Side-chain swaps in an antibody against a sulfur carrier protein

The target was the molybdopterin synthase sulfur carrier subunit from the Terrabacteria group.

Target sequence: MSQVTVLLRGAYRDFAGRSRMSVDAATVGEALERAIEACPALRERVRDEHGRLREHLNVFANDEDIRRLDGERTALNEGDIVHLIPAISGG

Starting antibody Fv sequence: VH: QVELVQSGAEVKKPGESLKISCKGSGYSFASSLVGWVRQAPGKGLEWMGIINMYDLDARYSPSFQGQVTISADKSISTAYLQWSSLKASDTAMYYCATLSILRDTLAYWGQGTLVTVSS VL: DIALTQPASVSGSPGQSITISCTGTSSDPNYVLVVSWYQQHPGKAPKLMIYDDDQRPSGVSNRFSGSKSGNTASLTISGLQAEDEADYYCSSFVWETLETVFGGGTKLTVL

Structure prediction before any mutation:
């Protein structure tokens, strides 16, 4: 378990009522679950009905999009940042 | 590292057209969001609009919608700000800047282009 | 709609600490503001000093610090120096419209 920061951008800040939170997590998927547990309103904005990430949500581990890594299984180190970023142009 | 170099100062008359440029360097520029900021003499910073260099989609502040055109040429890594008919009130310093989505901020700024429009 | 309000001017003596405030107002009760701070010397482009309320880019002196309480952000400059005399702007980014909102700016005078 590593202490990491979840940074919320755009509407995700408004849904959660905060711009960031500190959580203990070993992977990106765990960090997202800790954030949802702290702010239940995030669940339907982050996850679809099958528990998969929403298509309009971009998730970064530090400077890298997790789609270019191991997705939600991406390992996290102490002090890492997980960014929740709304899609800008539908790409 | 992103470096933004803007075109030189301009002296124009009301009614004339003008197109100023902002040339970026670095591979990340082709996927950058480039904003334009106006600063009238002795005044604060004003947001004008932004262009996505990837798909060339431009969005404008309501105050500048229909007043200017924001465009780009990807082949030479250059964004543009353009007037079809300048007014004296367009006299200002114009900056381009890149938006960092990971920082929610304008991280890199051009040196500015002074536009003077006088009767 | 988001508006950012700054004092028009502040002043301090060399070696002192000063604080510049930036108060955000919005019609959306759930809106959460995140603020950046820029320093601008006369005739120069703005320079990013603080982002994400309290983060300092590489190369920015640790005499500059940011904080936020509710919808009021603060830029604090400790150990004030003559070269800190400049205009300071807060800003916030609106994702829905891809707009940057600027405060009106604060002129810092070092006496």

All the structures and binding effects that follow were predicted by computation, and none was measured.

The first design swapped an isoleucine in CDR-H3 for tryptophan, H:I101W (H: and L: mark the antibody's heavy and light chains, target residues have no prefix, and each chain is numbered sequentially). This variant was predicted to be a far worse binder than the reference, meaning the best design so far, here the starting antibody. The isoleucine had only grazed R9, I85 and I88, yet with tryptophan the complex could not be modelled reliably. Perhaps the large ring had too little room.

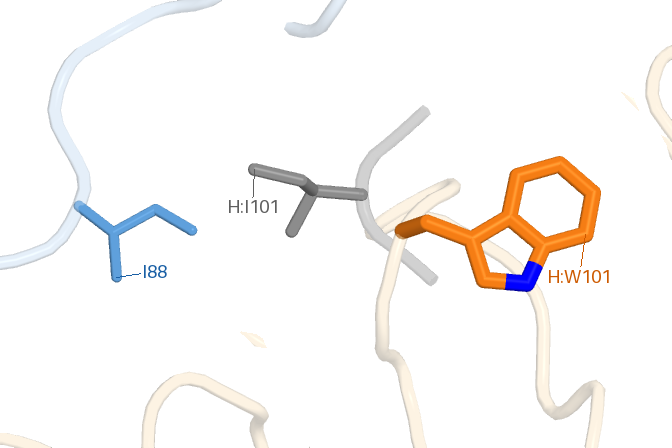
H:I101W near target I88, with the variant laid onto the earlier pose, the old side chain in gray, the new one in orange and the target's residue in blue. In every panel, a dashed line is a polar contact in that particular model; only those that persist from model to model count as bonds in the text.

Next came H:A30I in CDR-H1, and what we got was a predicted improvement in binding. Neither alanine nor the larger isoleucine held a steady contact with the target, so the contacts did not explain the gain. The swap was carried forward into the new reference.

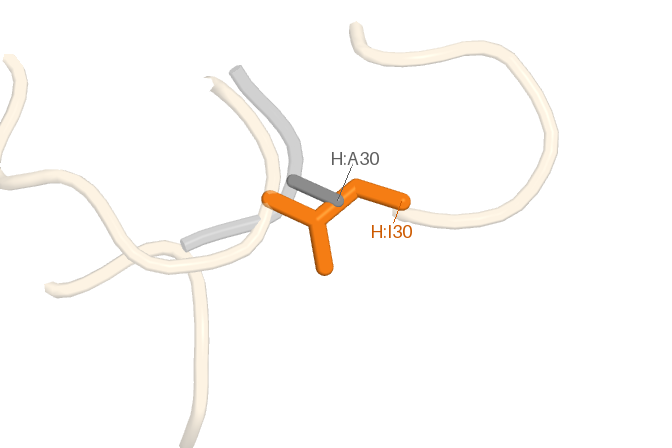
H:A30I, with no target residue close enough to draw.

With H:D104W in CDR-H3, the prediction flagged a possible large loss of affinity. The aspartate had rested against R9 and formed salt bridges with R9 and R13. Tryptophan left the antibody without a dependable placement on the target. A bulky, neutral ring was presumably a poor substitute for a carboxylate beside these arginines, and the aspartate stayed.

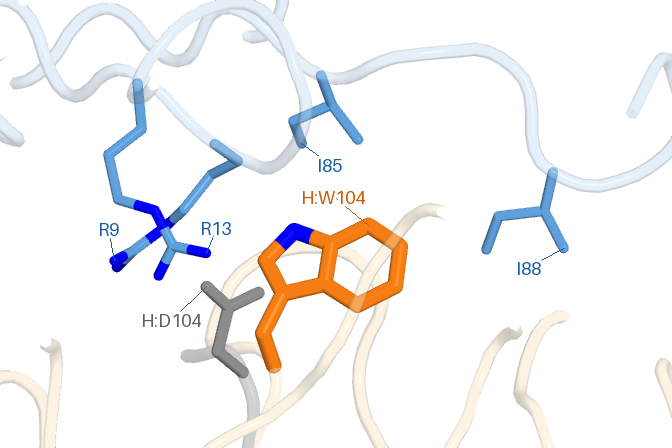
H:D104W with target R9, R13, I85 and I88.

Then we looked at L:V32W in CDR-L1, where the predicted call was reduced binding. Valine had nestled against R13, G17 and R18, whereas tryptophan merely brushed R13, and the antibody shifted. H:I30 and H:S31 reached R68 and H:I50 reached I88, but H:L33 left I88, and H:L102 lost its contact with F60 and its backbone hydrogen bond to R9. The site seemed to suit a compact side chain, and valine was retained.

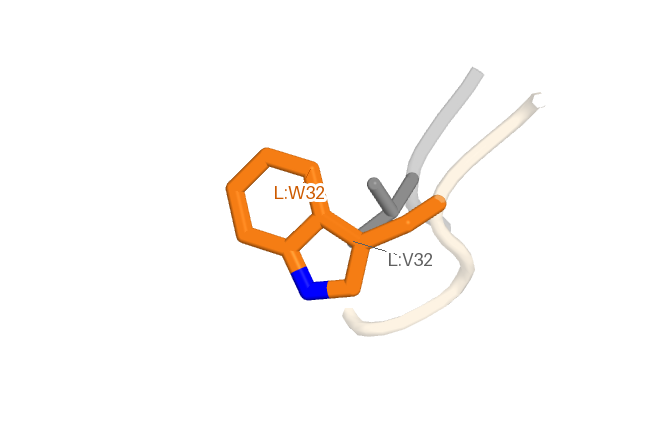
L:V32W, with the old binder laid onto the new pose and no target residue near enough to show.

Applied to the reference, the CDR-L2 pair L:D52N and L:D54N was predicted to disfavor binding. L:D52 had made a salt bridge with R9 and a backbone hydrogen bond to R20, while L:D54 had paired with the charge of R20. Neither asparagine held on to the target, and the antibody adopted a different pose. Because asparagine is about the size of aspartate but neutral, lost charge was the likely cause, although the two positions could not be judged separately. Both swaps were dropped.

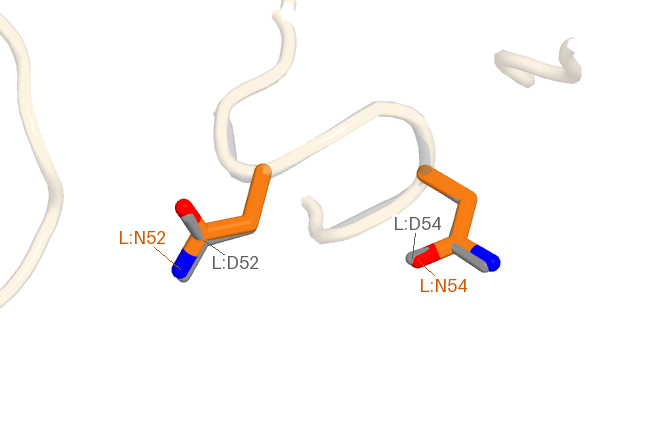
L:D52N and L:D54N, with the old binder laid onto the new pose and no target residue in drawing range.

The L:D52E variant was computed to be a far worse binder than the reference. Glutamate kept the negative charge but lost the links to R9 and R20. Elsewhere, H:D104 stopped packing against R9 and L:V32 against R13 and R18, though H:R59 gained a hydrogen bond to the backbone of I88. Charge alone was apparently not enough: an extra methylene may have put the carboxylate in an unsuitable place. The reference stood.

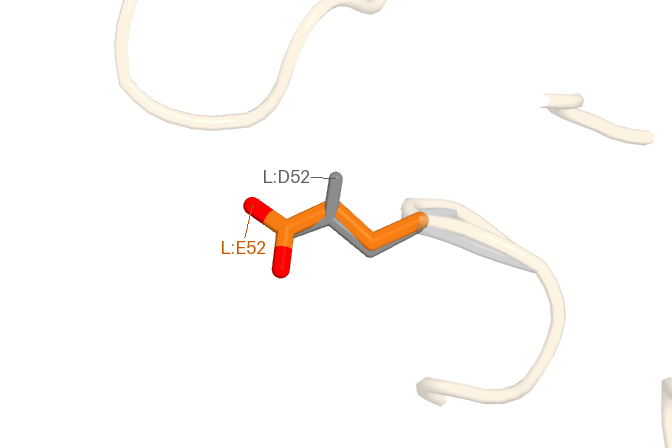
L:D52E, with the old binder superposed on the new pose and no target residue close enough to draw.

Introducing L:Y31K in CDR-L1 gave a large predicted improvement in binding. Tyrosine had hardly reached D14, in a target helix, whereas lysine lay against it and formed a salt bridge. The close approach of like charges between L:D28 and D14 also disappeared. The gain plausibly came from giving this acidic spot a positive partner and easing repulsion. This design became the reference.

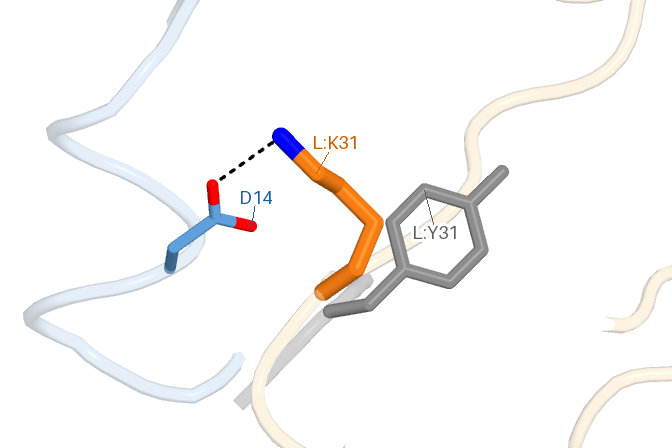
L:Y31K with target D14.

For L:D52Q together with L:D54S, the computed flag was a possible steep drop in affinity. The aspartates' bonds to R9 and R20 vanished, neither replacement found a lasting contact, and the pose changed. As with the asparagines, neutral polar groups seemed unable to stand in for acids facing arginines. Neither swap was kept.

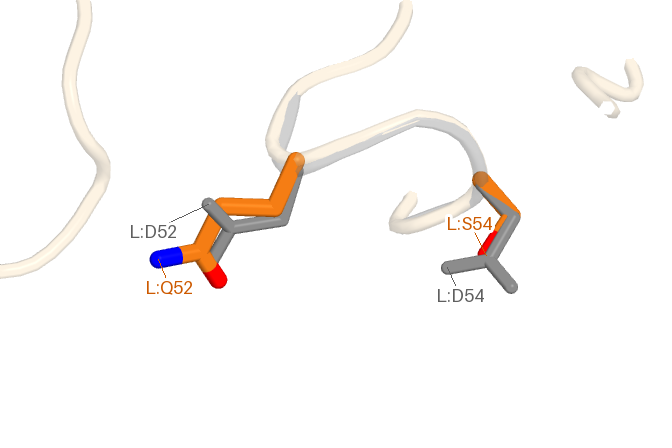
L:D52Q and L:D54S, with the old binder laid onto the new pose and no target residue near enough to show.

We turned to H:I30L with H:D104G, and the predicted call was greatly reduced binding. In the current reference H:I30 leaned on F60, a contact that leucine did not hold. Glycine gave up the salt bridges to R9 and R13. The pose moved, with H:L33 coming away from I88 and L:V32 from G17 and R18. Removing the acid was a plausible cause, but either swap could have contributed, and both were set aside.

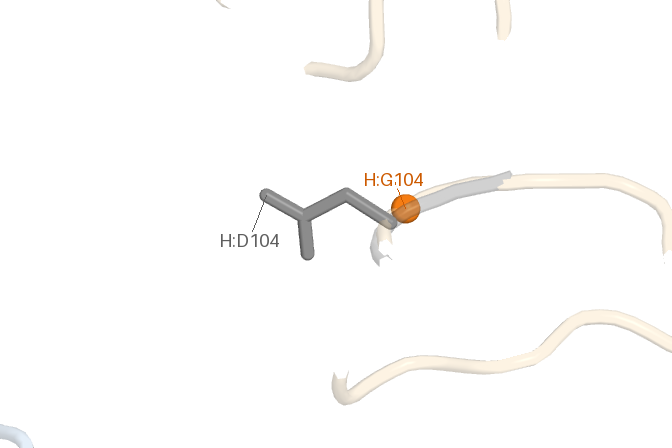
H:D104G, with the old binder superposed on the new pose and no target residue in drawing range.

Made on the reference, H:R103T and H:D104E together favored binding in the prediction. Threonine, like the arginine before it, only skimmed R9. Glutamate still lay against R9 and kept the salt bridge to R13, though not the one to R9. The contacts offered no clear reason for a gain. Removing a positive charge near R9 while keeping an acid next door may have helped, but neither swap could be credited alone. Both entered the reference.

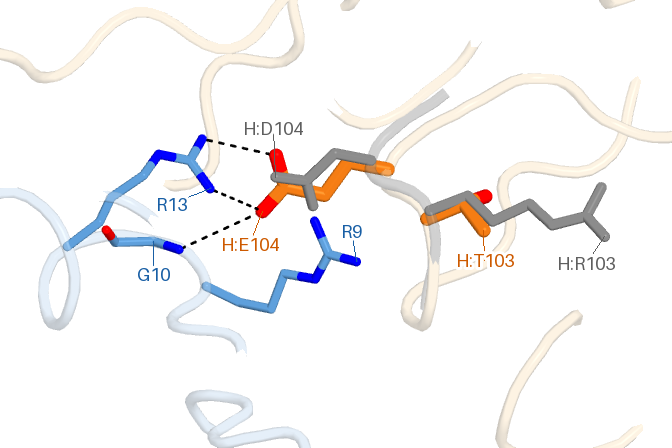
H:R103T and H:D104E with target R9, G10 and R13.

The H:F29W variant, altered in CDR-H1, was modelled as about as good a binder as the reference. Phenylalanine had sat against F60, and tryptophan made no consistent contact. That suggested this particular aromatic contact contributed little. With nothing gained, phenylalanine remained.

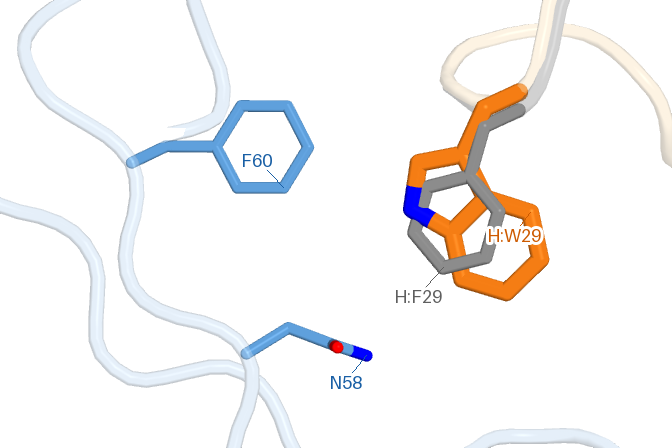
H:F29W with target N58 and F60.

When L:V34Y in CDR-L1 and L:E96L in CDR-L3 went in, what came out was a large predicted decline in binding. Tyrosine kept valine's contact with R13 and added S19, while leucine removed a negative charge from beside D14. L:D52 also gained a salt bridge with R20, and L:Q55 settled against that arginine. However, L:V32 lost its packing against R13 and its backbone hydrogen bonds to R13 and D14. Disturbing that close fit may have outweighed the additions, though we could not tell which swap was responsible. The reference was unchanged.

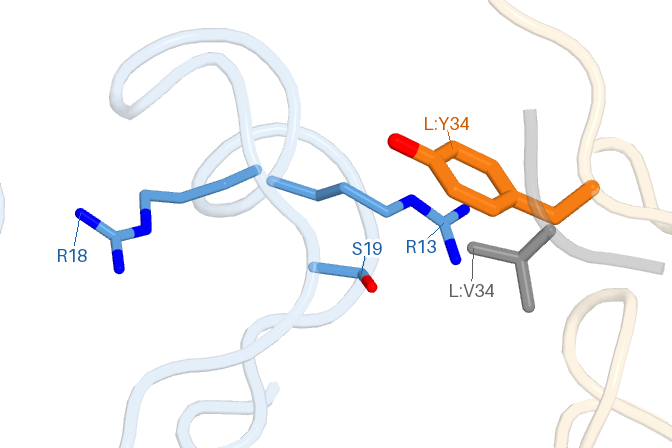
L:V34Y with target R13, R18 and S19.

On L:D52I, the prediction flagged a possible major loss of affinity. Isoleucine preserved the backbone hydrogen bond to R20 and found hydrophobic contact with the target's L7, but it could not form the salt bridge to R9. H:I101 gained a backbone hydrogen bond to R9, while L:V32 lost its own to R13. Greasy contact was apparently a poor trade for a well-placed charge, and aspartate stayed.

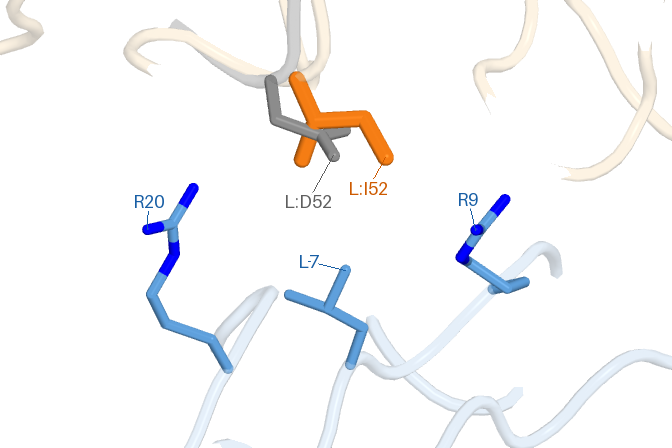
L:D52I with target L7, R9 and R20.

We then looked at H:T103L with L:K31Y, and the predicted call was much weaker binding. Leucine touched R9 as lightly as threonine had. Restoring tyrosine removed the salt bridge to D14, and in this design L:D28 again sat near D14, while L:V32 lost its backbone hydrogen bonds to R13 and D14. The earlier result for L:Y31K alone pointed to the missing lysine as the main cause, without clearing the leucine. Neither swap was carried forward.

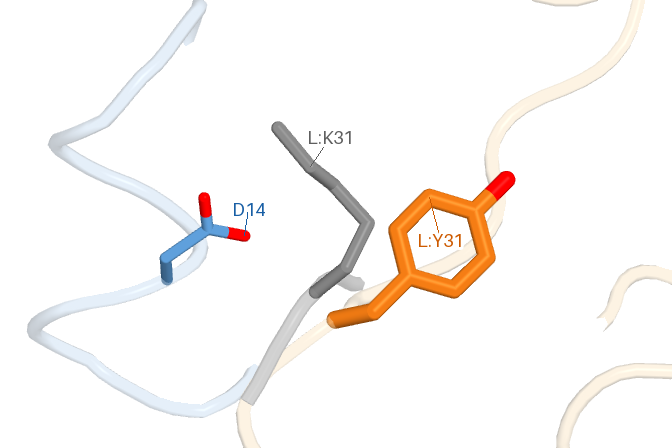
L:K31Y with target D14.

Applied to the reference, L:N30D in CDR-L1 was computed to be roughly neutral for binding. Asparagine and aspartate each made only glancing contact with D14. The added negative charge was probably too peripheral to cause much repulsion. The reference kept its asparagine.

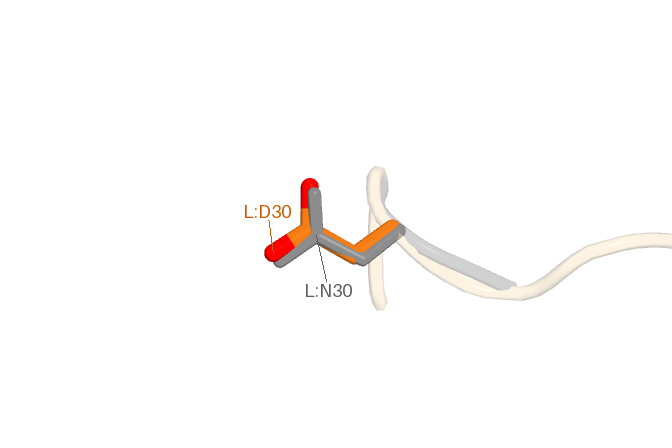
L:N30D, with no target residue close enough to draw.

The variant carrying H:I30V and H:I101D was predicted to be a worse binder than the reference. H:I30 had rested on F60 and D63, and the shorter valine held neither. Aspartate at H:101 still met I85, as isoleucine had, while H:L102 gained contact with I85 and L:W95 lost contact with R9. Reduced reach at H:30, a charge against hydrophobic I85, or both could have accounted for the decline. The pair was not adopted.

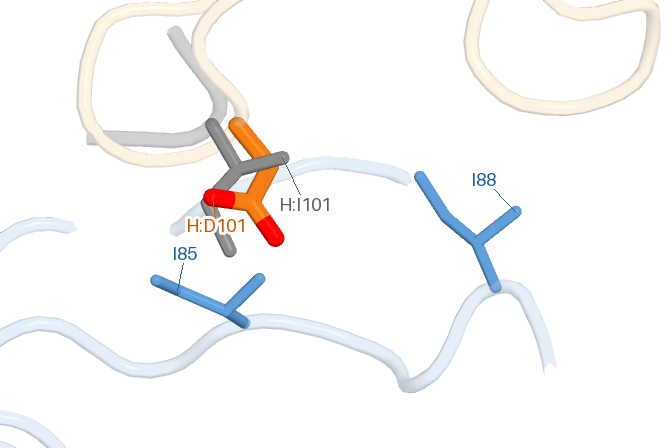
H:I101D with target I85 and I88.

The best design overall therefore carried H:A30I, H:R103T, H:D104E and L:Y31K. It was predicted to bind far better than the starting antibody, and its interface was modelled with confidence.

Final sequence: VH: QVELVQSGAEVKKPGESLKISCKGSGYSFISSLVGWVRQAPGKGLEWMGIINMYDLDARYSPSFQGQVTISADKSISTAYLQWSSLKASDTAMYYCATLSILTETLAYWGQGTLVTVSS VL: DIALTQPASVSGSPGQSITISCTGTSSDPNKVLVVSWYQQHPGKAPKLMIYDDDQRPSGVSNRFSGSKSGNTASLTISGLQAEDEADYYCSSFVWETLETVFGGGTKLTVL

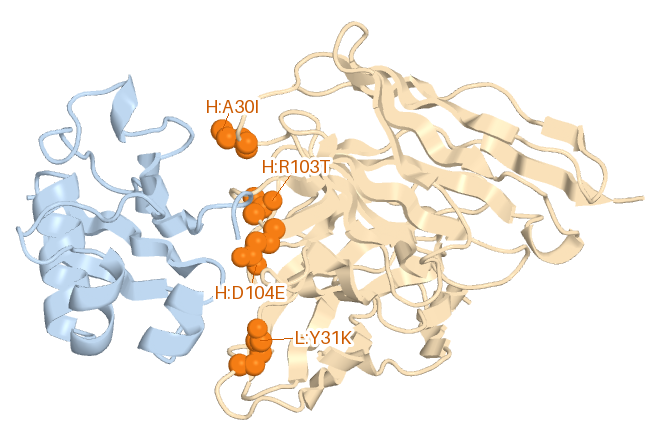
The whole final complex, with the target in pale blue, the binder in pale orange and the side chains that differ from the start as orange spheres.

So what did this target want from a binder? Above all, the predictions favored well-placed complementary charges. Its arginines R9, R13 and R20 were met by acids at L:52, H:104 and L:54. At L:52 aspartate was preferred to everything tried, even glutamate, whereas H:104 accepted glutamate alongside threonine at H:103. The target's D14 called for the opposite charge, and lysine at L:31 gave the largest predicted gain.

Around those charges, the favored design placed compact valines at L:32 and L:34 against R13, isoleucine at H:30 and leucine at H:102 against F60 and D63, and isoleucine at H:101 against I85. L:V32 and H:L102 also supplied backbone hydrogen bonds. L:W95 covered R9, G10, I85, P86 and I88, with L:L98 also on I88, although these two positions and H:102 were never varied. H:29 and L:30 each tolerated the swap tried there.

The predictions argued against removing the acids that faced the arginines, giving up the lysine opposite D14, or putting tryptophan at H:101, H:104 or L:32. They favored keeping the charge pairing and the snug fit of CDR-L1 over adding new contacts at their expense.